Designing a nanobody against an HPt domain-containing protein

The target was an HPt domain-containing protein from Silicimonas: MINTNRIDELREEVGPDDLNEVIELFCEEMEETLSTLDQTALQDLPGQLHFLKGSALNLGLDRVSDLCRAEELRLKSDPTVAPDISAIRQAYCDARQILSSL

The starting nanobody, numbered sequentially along its chain, was: EVQLVESGGGLVQPGGSLRLSCTTSTSVSIFALLGWYRQAPGKQRELVASINSGGIPNYADSMKGRFTISRDNARNTVFLEMNNLTTEDTAVYYCNAYLRIPGLRERNYWGQGTQVTVSS

A model of the two together, with the target as the first chain:
Amino acid sequence: MINTNRIDELREEVGPDDLNEVIELFCEEMEETLSTLDQTALQDLPGQLHFLKGSALNLGLDRVSDLCRAEELRLKSDPTVAPDISAIRQAYCDARQILSSL
Amino acid sequence: EVQLVESGGGLVQPGGSLRLSCTTSTSVSIFALLGWYRQAPGKQRELVASINSGGIPNYADSMKGRFTISRDNARNTVFLEMNNLTTEDTAVYYCNAYLRIPGLRERNYWGQGTQVTVSS
Repeated sequence: MINTNRIDELREEVGPDDLNEVIELFCEEMEETLSTLDQTALQDLPGQLHFLKGSALNLGLDRVSDLCRAEELRLKSDPTVAPDISAIRQAYCDARQILSSL
Repeated sequence: EVQLVESGGGLVQPGGSLRLSCTTSTSVSIFALLGWYRQAPGKQRELVASINSGGIPNYADSMKGRFTISRDNARNTVFLEMNNLTTEDTAVYYCNAYLRIPGLRERNYWGQGTQVTVSS
């Protein structure tokens, strides 16, 4: 599910003519980060999850943000347990399809 | 995908003038800065001029009085008017667009460059 209130805010911030390109830019950054998560050392993962959480919030991807937050917090409490990257990727893929249909 | 395409370069005699154009594939309004850089053979790329979203230009000291940067938002184009050219202005000129939107990493986009040659 996409937070449509956040998308409306973004539309006002960047202008309706530029919204789709700005959405694509956020997606490019998130996809770049997602593509490297499997190669990221556990000590560096909380920073990457924090980045994904913020990017997801900016784009109204509440499910993705919630998963990133949960995994970030879990790693901070127990840094020896690998996060569930697959769940985050699936949530992003689902949201990406919805964004493309807007 | 943001793309920048430069045009207007060429061969000109000393004292001559050229107008460079850079057209963006997106609205120019999303960029915090639009600008021109140049790179002469064997030298580092250097700022020539930039213009912010409010239309305020900034020029490198060596360019003052000779070069003018401007923008046409309706055509998604930024221009560089170059007057009173000397052989020291010979370089590849690059268009640059600097993106700073809250929540995005800062990005610089570059064109492929257009050659300006000042030769008698």

All structures and outcomes here were predicted by computation, and none was tested experimentally.

The first candidate, S29A+P57A+P102D, ranked worse than the starting design, which served as the reference. In the nanobody, Ser29 of CDR1 had hydrogen-bonded to target Asp18, Pro102 of CDR3 had grazed target Phe26 and Asn58, and Pro57 of CDR2 had made no lasting contact. The candidate could not be placed reliably, so a lost hydrogen bond and a looser CDR3 were only possible explanations.

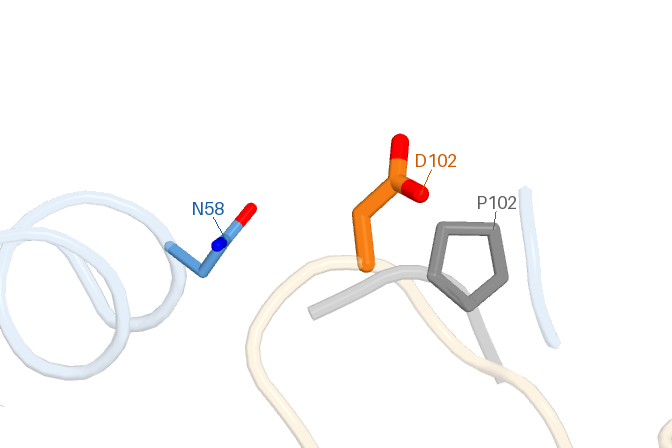
P102D is shown near target Asn58, with the old side chain gray, the new one orange and the target blue. Here and below, any dashes link polar atoms that lie close in one sampled model; the description keeps to bonds found in a majority of the models.

R105N+R107P came out far behind in the prediction. In CDR3, Arg105 had rested against target Glu29 and Phe51, with a backbone hydrogen bond to Glu29, while Arg107 had formed salt bridges with target Glu28 and Glu29. No dependable pose emerged, but taking two positive charges from this acidic patch was a plausible cost.

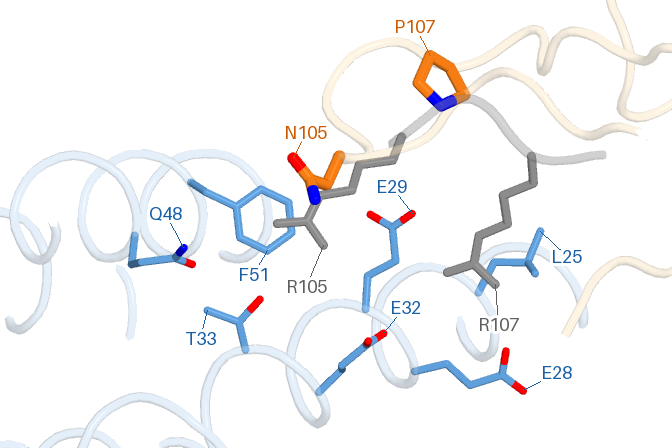
R105N+R107P is shown with target Glu28, Glu29 and Phe51.

G103T+L104F was predicted to bind more weakly. The nanobody's Leu104 had nestled against target Leu25, Phe26 and Glu29, with the neighbouring Gly103 just skimming the surface. Both substitutions added bulk, perhaps more than this part of CDR3 could accommodate, although the new arrangement was uncertain.

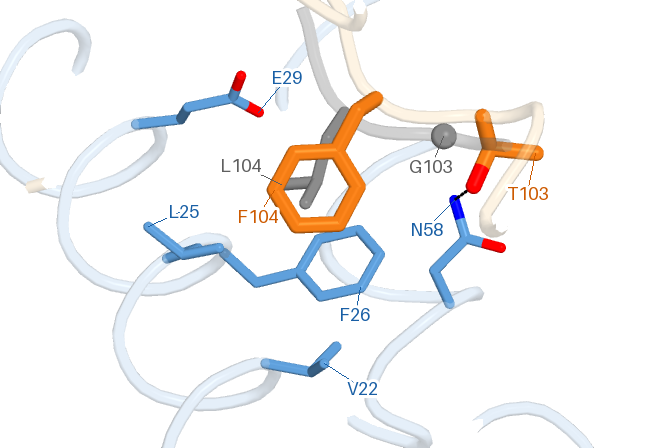
G103T+L104F appears beside target Leu25, Phe26 and Glu29.

With S29G+I101P+R107K, predicted binding was much weaker and the pose unresolved. The candidate gave up the serine hydroxyl that met target Asp18 and the CDR3 isoleucine that lay on target Val22. Lysine preserved the charge at 107, though not arginine's broad, hydrogen-bonding head. Any of these could have mattered.

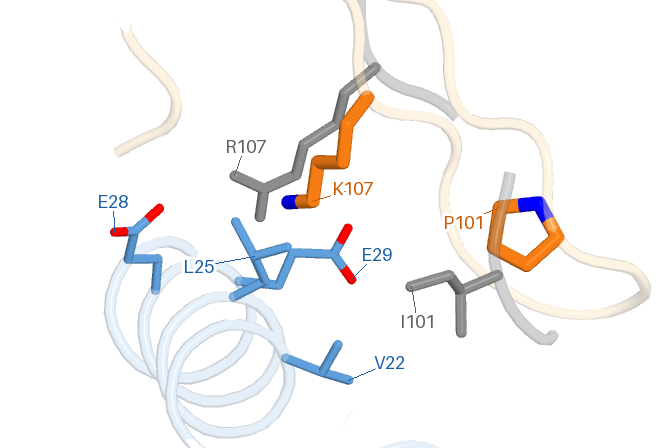
I101P and R107K are overlaid on the reference pose near target Val22, Glu28 and Glu29.

L104K+Y109G ranked worse, without a clear placement. It put a charge where the nanobody's leucine had covered target Leu25 and Phe26, and removed a CDR3 tyrosine that brushed Leu25. Losing hydrophobic contact may have outweighed any attraction between the lysine and target Glu29.

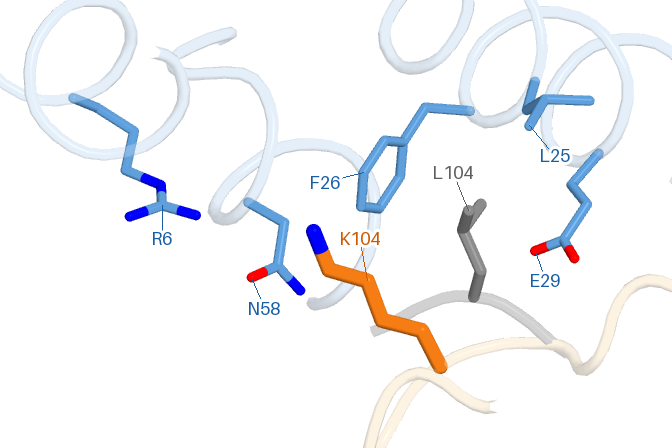
L104K is overlaid on the reference pose near target Leu25, Phe26 and Glu29.

S29A+R105P came out about level in the prediction and was not kept. The nanobody shifted: Ala29 lacked the serine's bond to target Asp18, and Pro105 lay against target Phe26 instead of Glu29 and Phe51. Its Leu104 left target Leu25 and Glu29, and its Arg107 lost the bridge to target Glu28. In possible compensation, nanobody Val2 met target Leu25, and nanobody Glu1 and Ser27 gained backbone hydrogen bonds to target Glu28 and Glu21, respectively.

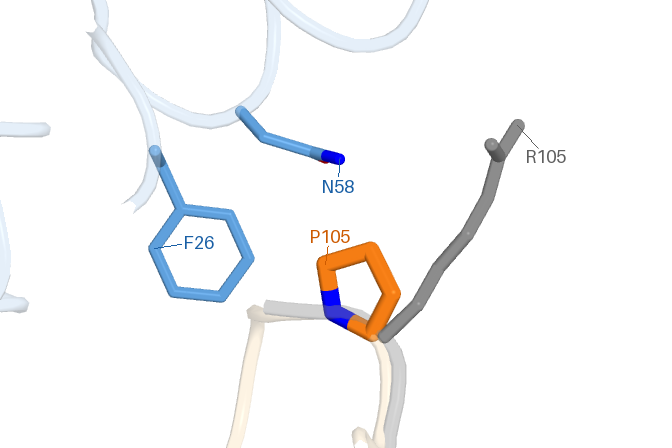
R105P is shown near target Phe26 and Asn58, with the old binder overlaid on the new pose.

L104W+R105K was expected to be a much weaker binder than the reference, still the starting design. Keeping a positive charge at 105 was not enough. The tryptophan may have been too large for the leucine's place on target Leu25 and Phe26, but there was no trustworthy structure to confirm it.

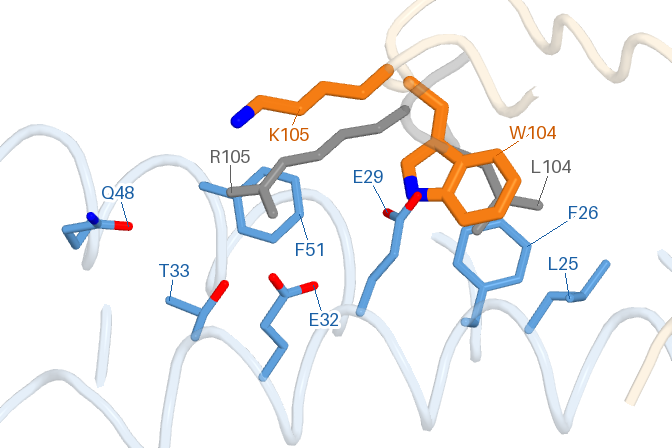
L104W+R105K is overlaid on the reference pose near target Leu25, Phe26, Glu29 and Phe51.

L104Y+R105I ranked far worse and could not be positioned with confidence. Tyrosine brought a rigid ring and a hydroxyl to the leucine's largely hydrophobic site. Isoleucine could in principle have packed against target Phe51, but lacked arginine's reach and its charge beside target Glu29.

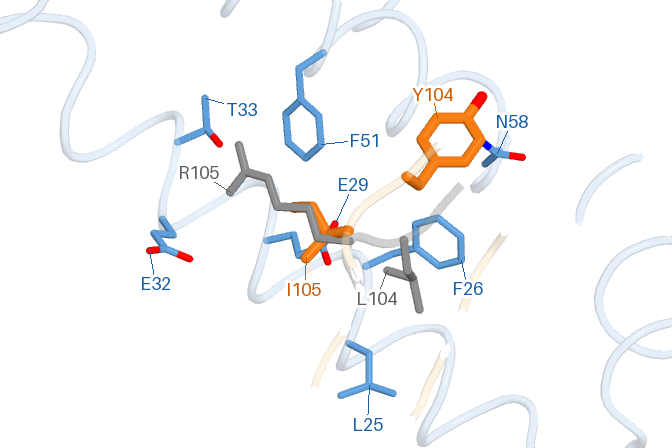
L104Y+R105I is overlaid on the reference pose near target Phe26, Glu29 and Phe51.

Predicted binding was far weaker for S27Y+L104W+Y109S, and its contacts were unclear. In CDR1, a large ring replaced the small serine that had hydrogen-bonded to target Asp18, while CDR3 gained bulk at 104 and lost the tyrosine near target Leu25. Crowding in either loop was a reasonable guess.

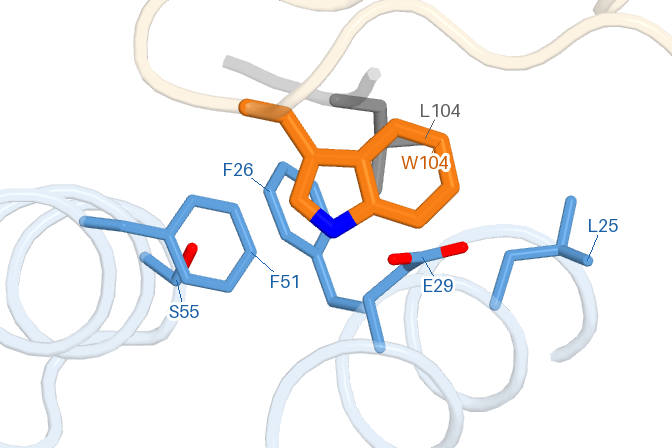
L104W appears with target Leu25, Phe26 and Phe51.

L99R+I101F+N108D was predicted to bind more tightly and became the reference. In CDR3, Leu99 had only grazed target Leu25, whereas Arg99 formed a salt bridge with target Glu29. Phe101 exchanged the isoleucine's contact with target Val22 for packing against Leu10 and Phe26, and position 108 still had no steady partner. Charge pairing and a larger hydrophobic face both seemed suited to this helical surface, though neither was tested alone. Elsewhere, nanobody Val2 settled on target Leu25, and nanobody Ser27 packed against target Val14 and hydrogen-bonded to its backbone. The nanobody's Thr26, Ile30 and Leu104 lost their packing against target Glu21, Asp18 and Glu29, respectively.

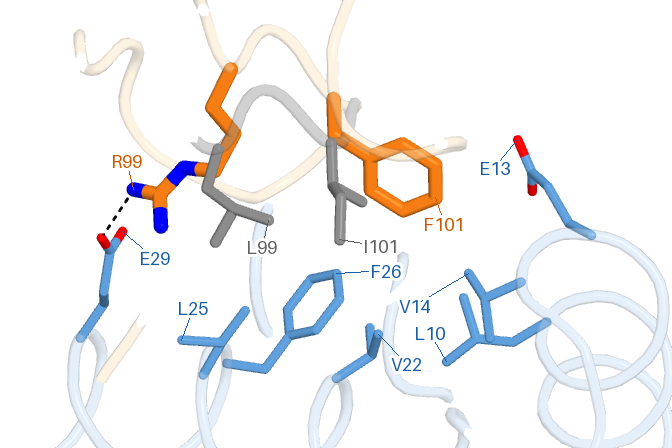
L99R and I101F are shown with target Leu10, Val22, Phe26 and Glu29.

I30V+P102G fell far behind the new reference in the prediction, with no settled pose. The nanobody's Ile30 had only lightly touched target Val14, Val22 and Leu25, as had its Pro102 with target Phe26 and Asn58. Such faint contacts did not explain the loss, although glycine may have made CDR3 too flexible.

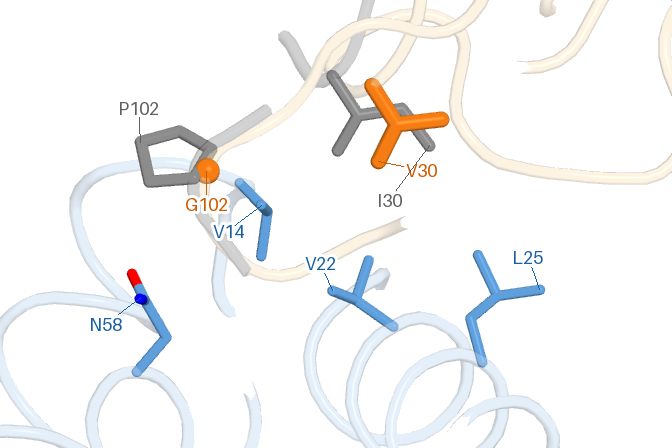
I30V+P102G appears with target Val14, Val22, Leu25 and Asn58.

S27F+L104I was predicted to bind much more weakly. Phenylalanine had no hydroxyl to offer the backbone of target Val14, and isoleucine, branching closer to the main chain than leucine, may have fitted target Leu25 and Phe26 less well. The new geometry was too uncertain to tell.

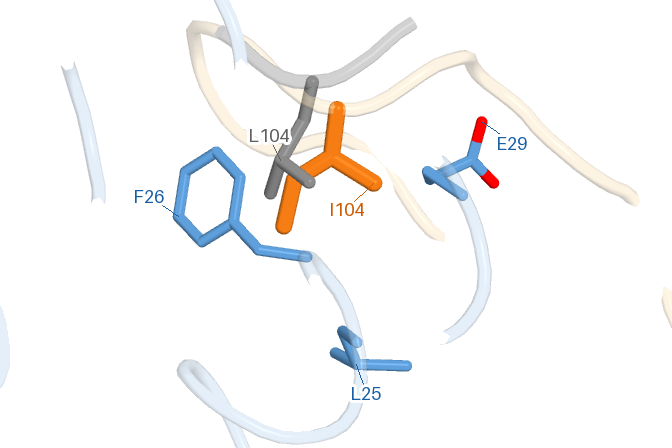
L104I is shown beside target Leu25, Phe26 and Glu29.

I30V+L104A ranked far worse. Both substitutions trimmed hydrophobic side chains, and alanine removed most of what the nanobody's Leu104 had laid on target Leu25 and Phe26. An underfilled interface seemed likely, though no reliable complex was obtained.

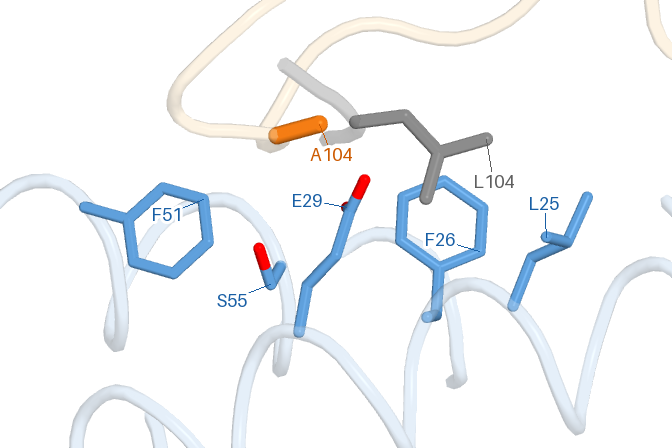
L104A appears with target Leu25, Phe26 and Phe51.

For S27M+R105G+R107K, predicted binding was far weaker and the placement doubtful. In the reference, nanobody Arg105 had packed against target Glu29 and Phe51 and hydrogen-bonded to Thr33, and glycine left no side chain for that work. Methionine could not copy the serine's bond to target Val14, and lysine may have paired differently with Glu29.

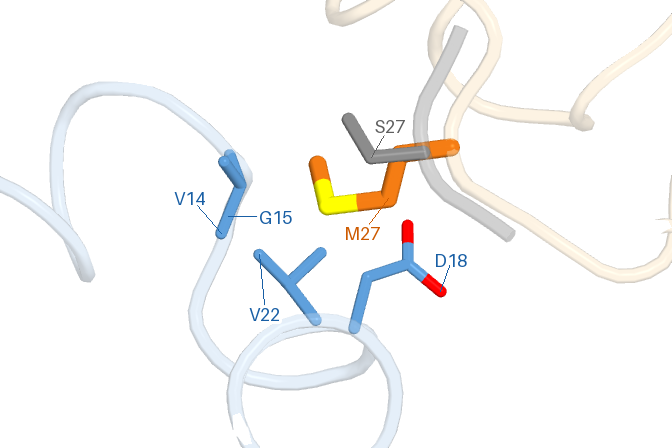
S27M is overlaid on the reference pose near target Val14, Gly15 and Asp18.

S27T+R105F was expected to be a far weaker binder and gave no convincing pose. Threonine kept the hydroxyl, but its extra methyl may have crowded target Val14 and Asp18. Phenylalanine might have suited target Phe51, yet offered neither a charge for Glu29 nor a hydrogen bond for Thr33.

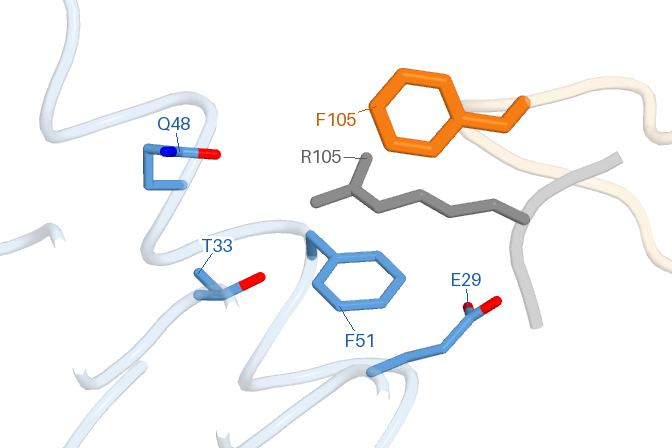
R105F is overlaid on the reference pose near target Glu29, Thr33 and Phe51.

S29A+N52D came out far ahead in the prediction and became the reference. The nanobody's Ser29, by then hydrogen-bonded to the backbone of target Glu13, gave way to an alanine packed against target Val14, a natural partner for a methyl group. Position 52 in CDR2 had no consistent contact before or after, but an indirect effect could not be excluded. S29A had also appeared in two earlier candidates that brought no gain, so any benefit from it may have depended on the accompanying substitutions.

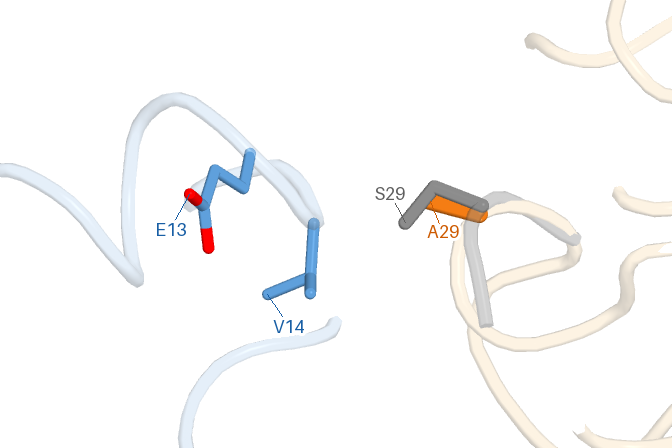
S29A is shown beside target Glu13 and Val14.

Y98I+R100S ranked about the same as this reference and was not carried forward. Neither CDR3 position engaged the target steadily with its old or new side chain, which probably explained the tolerance. Nanobody Thr26 gained a contact with target Leu25, to no evident advantage.

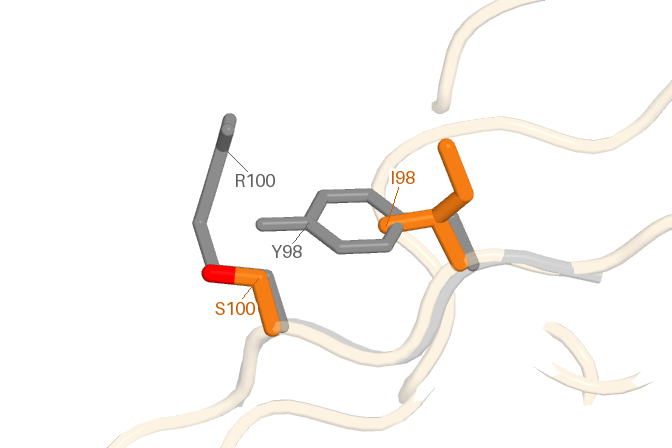
Y98I+R100S is shown with no target residue close enough to draw.

I30M+G103L+R105M was predicted to bind far more weakly. In the reference, nanobody Ile30 had rested on target Val22, and the Gly103 backbone had hydrogen-bonded to target Ser55. Nanobody Arg105 had held target Glu29 by a salt bridge and a backbone hydrogen bond while also contacting Thr33 and Phe51. The candidate's pose was undetermined, but lost charge at 105 and crowding at 103 were both plausible costs.

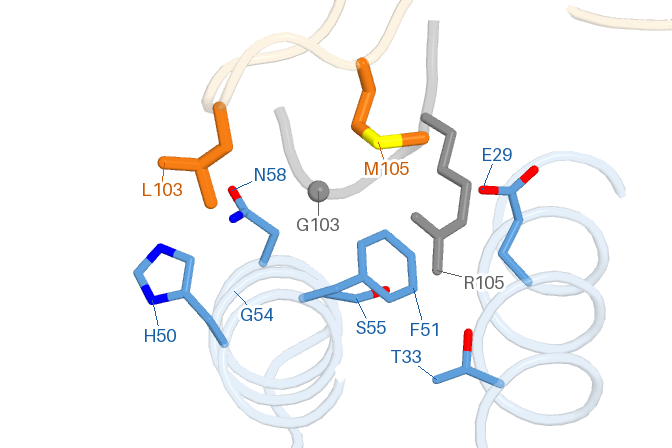
G103L and R105M are overlaid on the reference pose near target Glu29, Thr33, Phe51 and Ser55.

G103K+L104F ranked far worse, with no well-defined binding mode. It placed a long, charged side chain where the nanobody's backbone had approached target Ser55, and a ring where leucine had fitted target Leu25 and Phe26. As with G103T+L104F, the loop may have had little room to spare.

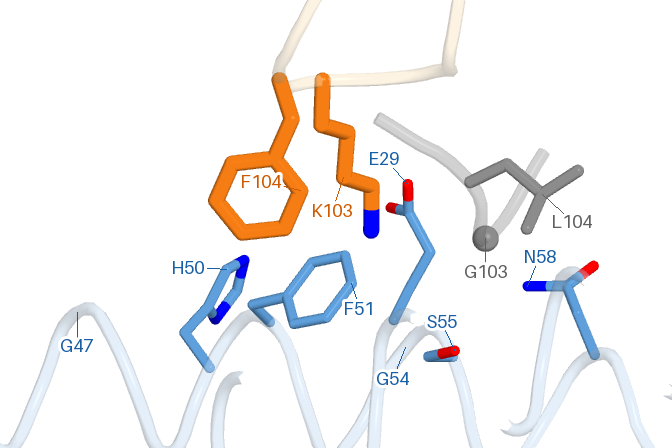
G103K+L104F is overlaid on the reference pose near target Phe51, Gly54 and Ser55.

The best design overall carried S29A+N52D+L99R+I101F+N108D and ranked far better than the start, with a moderately confident predicted interface. Its sequence was: EVQLVESGGGLVQPGGSLRLSCTTSTSVAIFALLGWYRQAPGKQRELVASIDSGGIPNYADSMKGRFTISRDNARNTVFLEMNNLTTEDTAVYYCNAYRRFPGLRERDYWGQGTQVTVSS

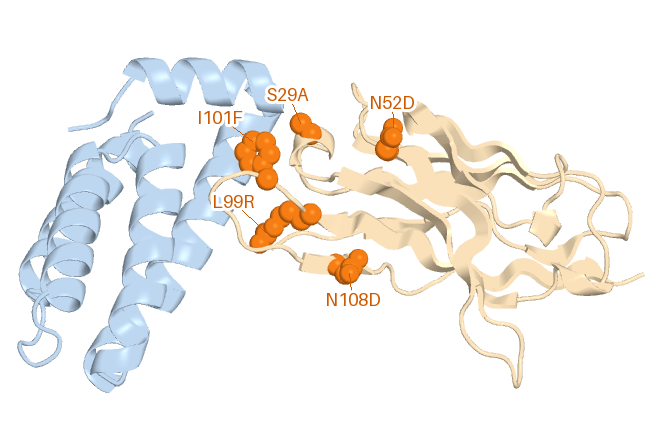
The whole final complex is shown with the target pale blue, the binder pale orange and the side chains that differ from the start as orange spheres.

Taken together, the predictions favored a binder that covered the target's hydrophobic helical surface and brought positive charge to its Glu29. In CDR3, that meant an aromatic Phe101 against target Leu10, Val14 and Phe26, Leu104 against target Leu25 and Phe26, and arginines at 99, 105 and 107 around Glu29, with Arg105 also reaching target Thr33 and Phe51. Glycine at 103 suited the close backbone approach to target Ser55. In CDR1, they favored the small Ser27 and Ala29 beside target Val14, and Ile30 on target Val22. Framework Val2 and Asn76 added contacts with target Leu25 and Asp18, respectively.

The predictions argued against enlarging the nanobody's Ser27 or Gly103, or replacing its Ile30, Pro102, Leu104 or Arg107, even conservatively. Replacing Arg105 broke even only once, with proline alongside S29A in a shifted pose. Because every candidate combined substitutions, these preferences remained inferences. The most often repeated concerned leucine at 104, where every candidate with a larger, smaller, charged or differently branched side chain ranked worse.